The target was a bacterial DUF1778 domain-containing protein.

Target sequence: MKTQQLQIRVSPHQKAALRRLAAAADLDVSAYVLSRALPPATDRFAGVLEALHESEEPSYALAELSDLLAGWGAGEFVEGTGRADTGGLSPLVGNYVAAMVEQAAHLKGVTVPPWTRQVAPLERPWFATSMRAVRLHLLGAAPVPYKRRNLFVDAGIGARV

Starting minibinder sequence: MFDKLTEEEIKKLLSILGIEEEELSFLLPAIKEVFPEDEPIEDEDEYSDEFFEQFKEFLKENGKENDPKLAKNQKELIKLLVKIQAKKQNQ

Folding the sequences together gives this model.
Amino acid sequence: MKTQQLQIRVSPHQKAALRRLAAAADLDVSAYVLSRALPPATDRFAGVLEALHESEEPSYALAELSDLLAGWGAGEFVEGTGRADTGGLSPLVGNYVAAMVEQAAHLKGVTVPPWTRQVAPLERPWFATSMRAVRLHLLGAAPVPYKRRNLFVDAGIGARV
Amino acid sequence: MFDKLTEEEIKKLLSILGIEEEELSFLLPAIKEVFPEDEPIEDEDEYSDEFFEQFKEFLKENGKENDPKLAKNQKELIKLLVKIQAKKQNQ
Repeated sequence: MKTQQLQIRVSPHQKAALRRLAAAADLDVSAYVLSRALPPATDRFAGVLEALHESEEPSYALAELSDLLAGWGAGEFVEGTGRADTGGLSPLVGNYVAAMVEQAAHLKGVTVPPWTRQVAPLERPWFATSMRAVRLHLLGAAPVPYKRRNLFVDAGIGARV
Repeated sequence: MFDKLTEEEIKKLLSILGIEEEELSFLLPAIKEVFPEDEPIEDEDEYSDEFFEQFKEFLKENGKENDPKLAKNQKELIKLLVKIQAKKQNQ
């Protein structure tokens, strides 16, 4: 999940203070620093949705959403996805977002946010490819939250929206 | 073509796809998009082999050529769907 390192230069006093504060918060030092430097889960989710509303090419924002959801624990997920504004999104992008959140909820063992049910499923099957053999593969490979929405993608293969 | 599946055909589809029976109802329209009703099948084995070769190319492009369970499941699914389509055309 976390596969990169960020190195910062600190004084001995600063290091001791960060270790003490992280321990008081029941976090390791890197988690504590991230929790103080990054926006809250609700703001991060809303920011990705805003990028989706503004983008002609949603692929980057959907990839960012995938990374965000994958990096969250159950508590951050519940906090971050409790509300969503999907009203301006295309049916394709809105269903993509809803399916990603539903799948993440299943994987984390938490309740699916109720707003996902307000996004009407696609009326016709949409496939992330024009190749018939790959479309057939996606019938089995696409997770149920996507299939239920007529959205046939593979989470391990990039989608081009 | 796929609107009148036998109970055995349904069981095979559910097993290969790894889904519950309730999920099959929302997959049938998608299956029809992959296998249009008016597409002729002259030789089932040749058609299945050509279809499967396209899938093998996809596996190579995505670095999955060494997943034998995935390839086997897809080969079985292709064969099943081609057989169903060919049977319907002979009626």

Every structure and every change in binding described here was predicted by computation, not measured.

## Round 1: F55L

The substitution F55L, in helix 3 of the binder, decreased predicted affinity, and the starting design remained the current lead. F55 had rested against target H137. Leucine kept that contact and added target A133, but binder Q74 shifted from H137 to target L136, and binder E23 and L81 lost their contacts. The aromatic ring may have supported the surrounding interface better than the smaller leucine.

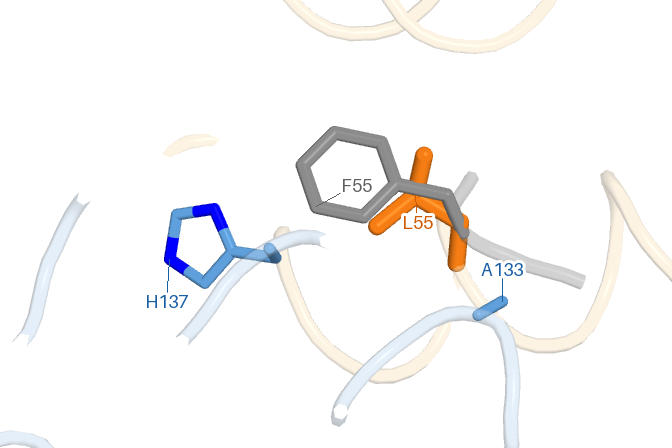
F55L beside target A133 and H137, with the old side chain in gray, the new one in orange and target residues in blue. The close-ups each come from a single predicted structure, whose polar contacts are dashed; only those that persist from model to model count as bonds in the text.

## Round 2: F51L and Q54E

Together, F51L and Q54E in helix 3 increased predicted affinity, and both were carried forward. L51 touched target R132 and A133, as phenylalanine had. Whereas Q54 had only grazed the target, E54 settled against M131 and A133 and hydrogen-bonded to the backbone of R132 and A133. These residues begin a target helix, where exposed amide groups suit a carboxylate. That offered a plausible explanation, although neither substitution was tested alone.

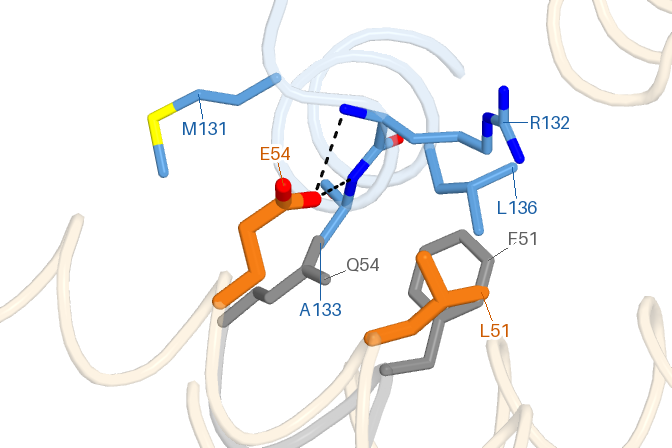
F51L and Q54E with target M131, R132, A133 and L136.

## Round 3: F26Q and L27Q

The helix 2 pair F26Q and L27Q was predicted to be harmful and was discarded. F26 had lain against target R148, and L27 against target K147 and F152, but the glutamines made only glancing contact. Lysine and arginine have hydrocarbon stems beneath their charged tips, so this basic patch probably still needed nonpolar partners.

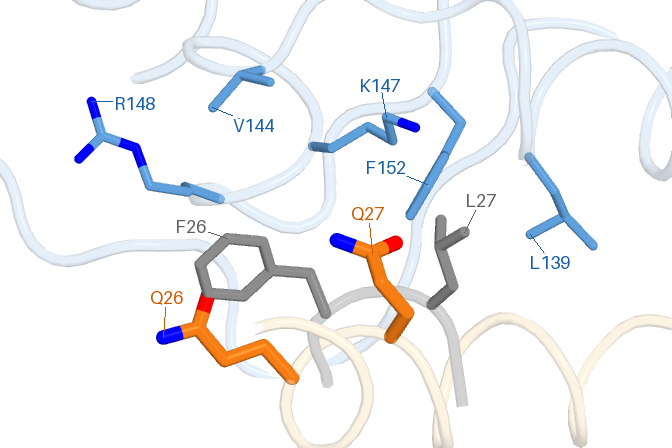
F26Q and L27Q with target L139, V144, K147, R148 and F152.

## Round 4: V34R and F55I

Predicted affinity decreased sharply with V34R and F55I, and neither was kept. In the current lead, V34 of helix 2 sat among target F127, R132, R135 and L136, while F55 met target H137. The variant could not be placed reliably on the target. An arginine at position 34 might have been both crowded and repelled by the target's arginines, though losing the F55 ring could also have contributed.

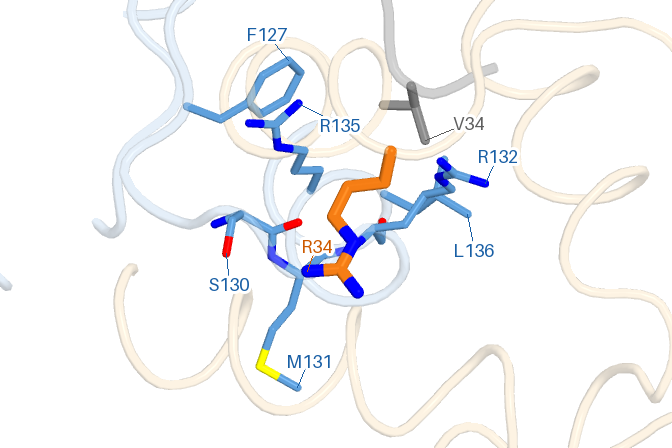
V34R overlaid on the earlier design's pose, near target F127, R132, R135 and L136.

## Round 5: F26W

F26W was predicted to be harmless but offered no clear gain, so the current lead kept phenylalanine. The larger ring reached target K147 as well as R148. Elsewhere, binder L17 gained a backbone hydrogen bond to K147 and binder F58 met target I157, while binder I31 left target L139. The site evidently had room for either aromatic residue.

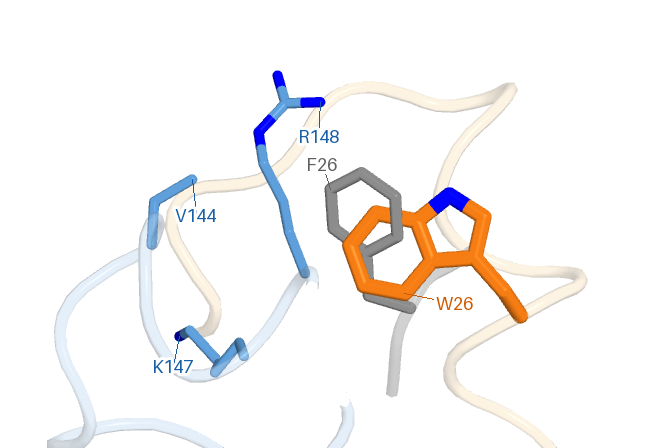
F26W beside target V144, K147 and R148.

## Round 6: N62A

With N62A in helix 3, predicted affinity was essentially unchanged, and the substitution was not adopted. Neither asparagine nor alanine made lasting contact with the target, which probably explained why removing the amide mattered so little.

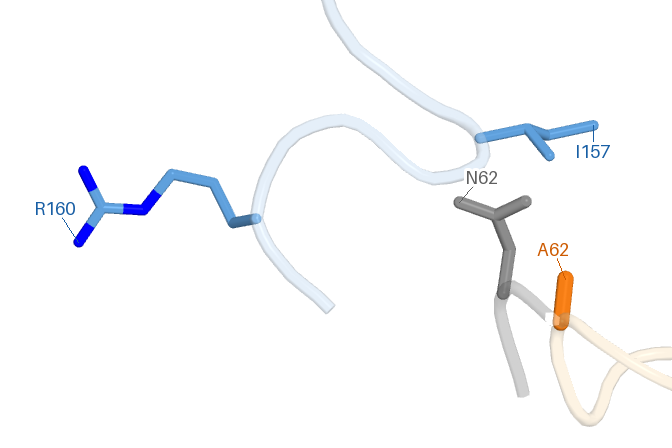
N62A with target I157 and R160.

## Round 7: F26A and A30E

Combining F26A with A30E in helix 2 was predicted to be very harmful, and the current lead stood. No dependable binding arrangement emerged. F26A removed the ring that had covered target R148, while A30E put a longer, charged side chain where a methyl group had fitted against target P125 and F152. Either the lost packing or the cost of burying a carboxylate could have been responsible.

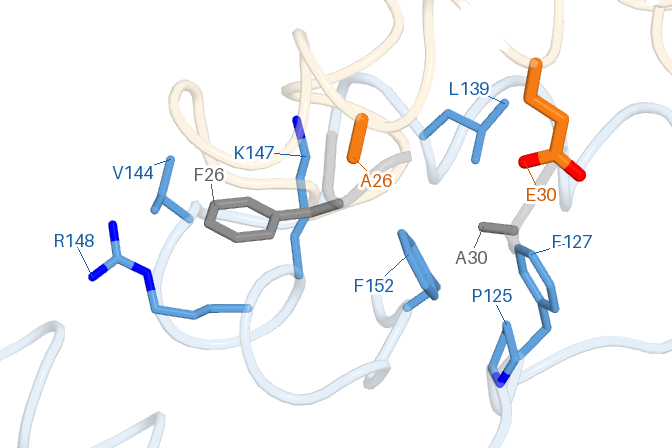
F26A and A30E overlaid on the earlier design's pose, near target P125, F127, R148 and F152.

## Round 8: F26I and L70K

F26I and L70K brought a large decrease in predicted affinity and were dropped. Isoleucine did not maintain the ring's contact with target R148. In helix 4, L70 had brushed target H137, but lysine found no regular partner. Binder L17 and I31 also parted from target L139, and binder Y47 lost its hydrogen bond to target R132. Despite new contacts from binder P29 and V34, this suggested a wider disturbance, which could not be assigned to either substitution alone.

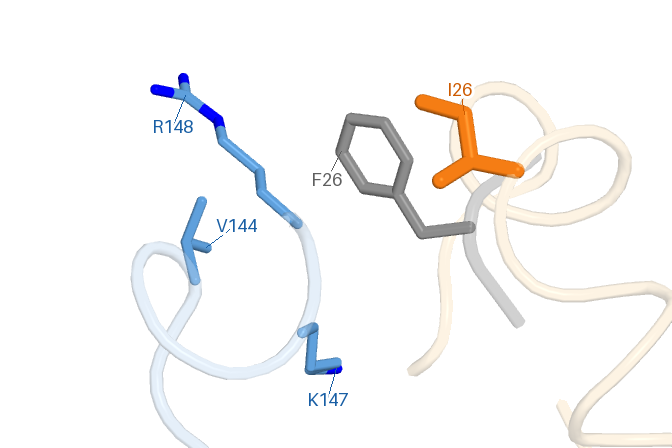
F26I beside target V144, K147 and R148.

## Round 9: P29V and E54N

The pairing of P29V and E54N was predicted to be strongly harmful and was set aside. The variant's position on the target was too uncertain to define its contacts. Asparagine, shorter than glutamate and neutral, may have failed to reproduce the hydrogen bonds to the backbone of target R132 and A133. P29 had only skimmed target P125, but replacing a proline could also have reshaped helix 2.

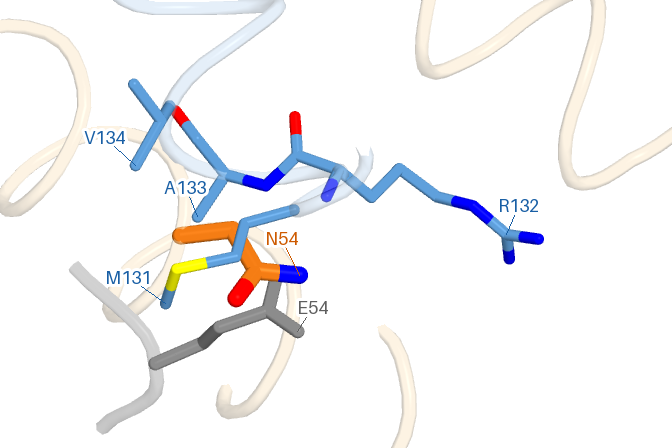
E54N overlaid on the earlier design's pose, near target M131, R132, A133 and V134.

## Round 10: V34I

Predicted affinity increased with V34I, which became part of the current lead. Isoleucine preserved valine's contacts with target F127, R132, R135 and L136, along with its backbone hydrogen bond to R132, and extended to target L139. As the only substitution, it could be credited with the gain. Its extra carbon probably filled spare room in the pocket while retaining valine's branched, nonpolar character.

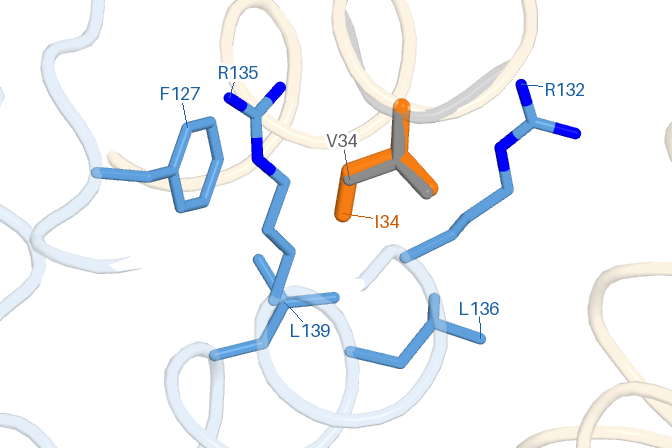
V34I among target F127, R132, R135, L136 and L139.

## Round 11: E33R and E54R

The charge reversals E33R and E54R greatly decreased predicted affinity and were rejected. In helix 2, E33 had formed a salt bridge with target R124 and leaned on target P125 and F127, while E54 had hydrogen-bonded to the backbone of target A133. No trustworthy complex was obtained for the variant. Arginine would presumably have repelled R124 at one site and been unable to accept the backbone hydrogen bond at the other.

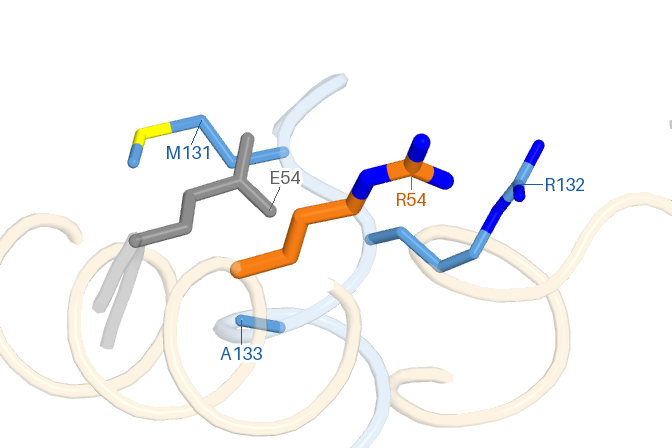
E54R overlaid on the earlier design's pose, near target M131, R132 and A133.

## Round 12: E23L and E33F

E23L and E33F, both in helix 2, were predicted to be harmful, so the glutamates stayed. L23 largely withdrew from target V144. F33 lay against target R124 and P125 and made a backbone hydrogen bond to target R135, but the salt bridge was gone. Binder L27 and I31 also lost touch with target L139. Added hydrophobic surface apparently did not compensate for what the acidic residues had provided.

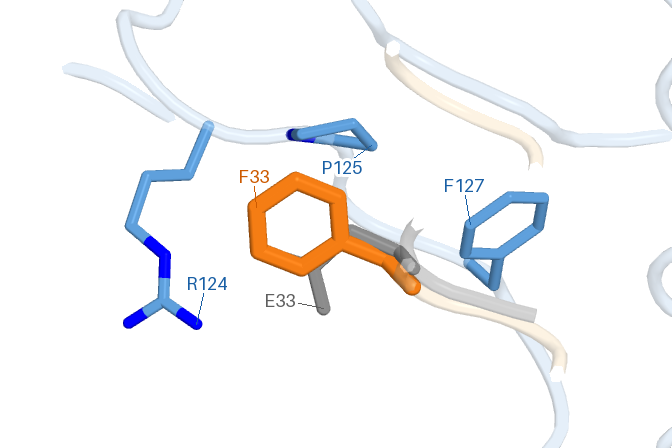
E33F beside target R124, P125 and F127.

## Round 13: I34W and I78L

A decrease in predicted affinity followed I34W and I78L, leaving the current lead unchanged. Tryptophan hydrogen-bonded to target R132 and still touched L136, but gave up F127, R135 and L139. In helix 4, L78 engaged target A133 and L136, where isoleucine had made little contact. Since packing improved at position 78, the likelier cause was an indole too bulky for the pocket, though the substitutions were not separated.

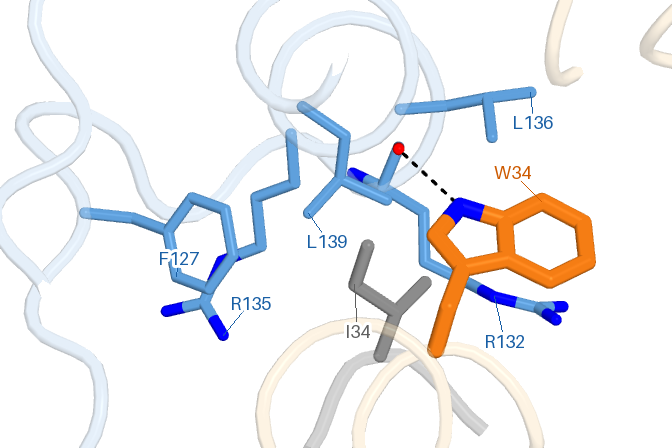
I34W with target F127, R132, R135, L136 and L139.

## Round 14: F26W and Y47L

F26W combined with Y47L was predicted to be helpful, and both entered the current lead. W26 lay against target V144 and R148, where phenylalanine had met K147 and R148. In helix 3, L47 lacked tyrosine's hydrogen bond to target R132, yet binder F55 gained target V134, and binder F58 gained target M131 and I157. Helix 3 may have settled more closely as a result. F26W alone had been neutral in an earlier design, so the benefit could have come from Y47L or depended on the combination.

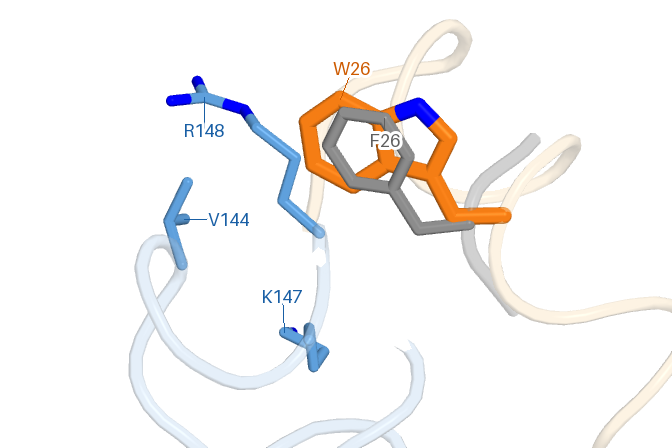
F26W with target V144, K147 and R148.

## Round 15: L27I and E44A

L27I and E44A increased predicted affinity and were retained. I27 kept leucine's contact with target L139 but not with F152, and position 44 in helix 3 had no consistent target partner before or after. Binder P29 and L51 also lost contact with target P125 and A133, respectively. The contacts did not explain the improvement.

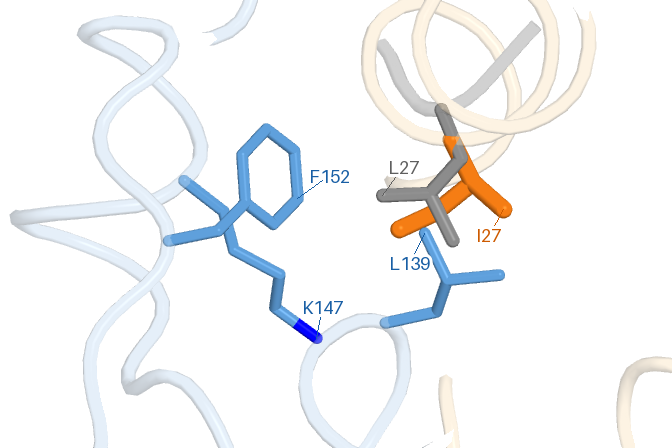
L27I beside target L139, K147 and F152.

## Round 16: E23D

E23D was predicted to be harmful and was not kept. In the current lead, E23 touched target V144 and formed a salt bridge with target K147. Aspartate lost the bridge and scarcely reached V144, which also lost contact with binder W26. Because the charge was unchanged, the shorter side chain was the probable cause.

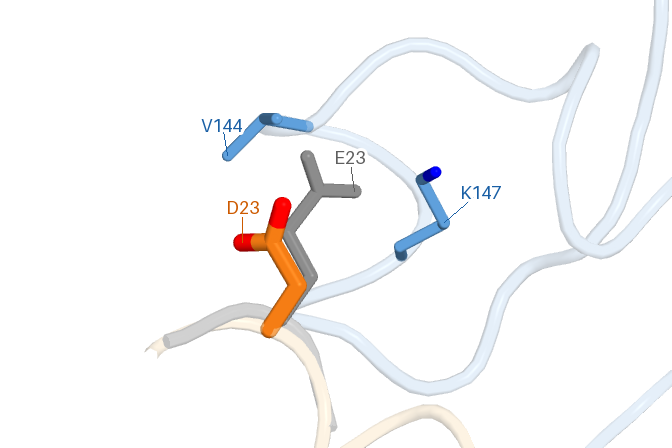
E23D beside target V144 and K147.

## The resulting design

The best design overall came from round 15. It carried F26W, L27I, V34I, E44A, Y47L, F51L and Q54E, and had a confidently modelled interface and much higher predicted affinity than the starting design.

Final sequence: MFDKLTEEEIKKLLSILGIEEEELSWILPAIKEIFPEDEPIEDADELSDELFEEFKEFLKENGKENDPKLAKNQKELIKLLVKIQAKKQNQ

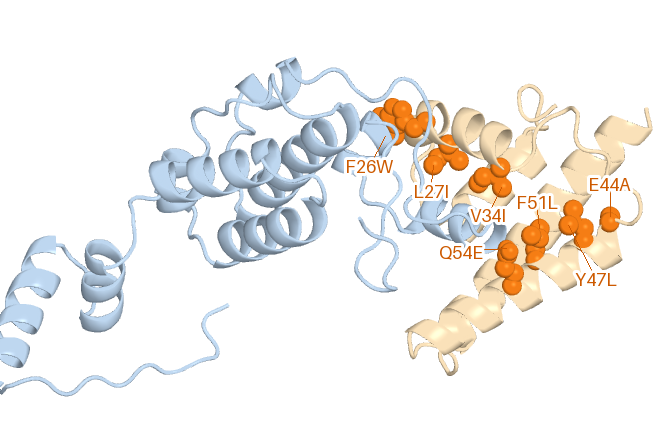
The final complex, with the target in pale blue, the binder in pale orange and side chains that differ from the start as orange spheres.

## What the predictions favored

The predictions favored a closely fitted nonpolar core around target F127, L136 and L139. Isoleucine was the best residue tried at binder position 34, supported by L17, I27, A30, I31, F35 and L77. On the flanks, they favored phenylalanine or tryptophan at position 26, against target R148, and phenylalanine at position 55, against target H137. Binder F58 extended the packing to target M131, V134 and I157, while L70 and Q74 also met H137.

Glutamates supplied most of the polar recognition. Binder E23, E33 and E39 paired with target K147, R124 and R132, respectively, and E54 met the backbone of target R132 and A133. E39, like several of the supporting residues, was never varied.

On these predictions, the clearest things to avoid were shortening E23 and replacing F55 with leucine. Paired substitutions gave less direct warnings against bulky or charged residues at positions 30 and 34, nonaromatic residues at 26, a polar residue at 27, and loss of the glutamate at 33 or 54.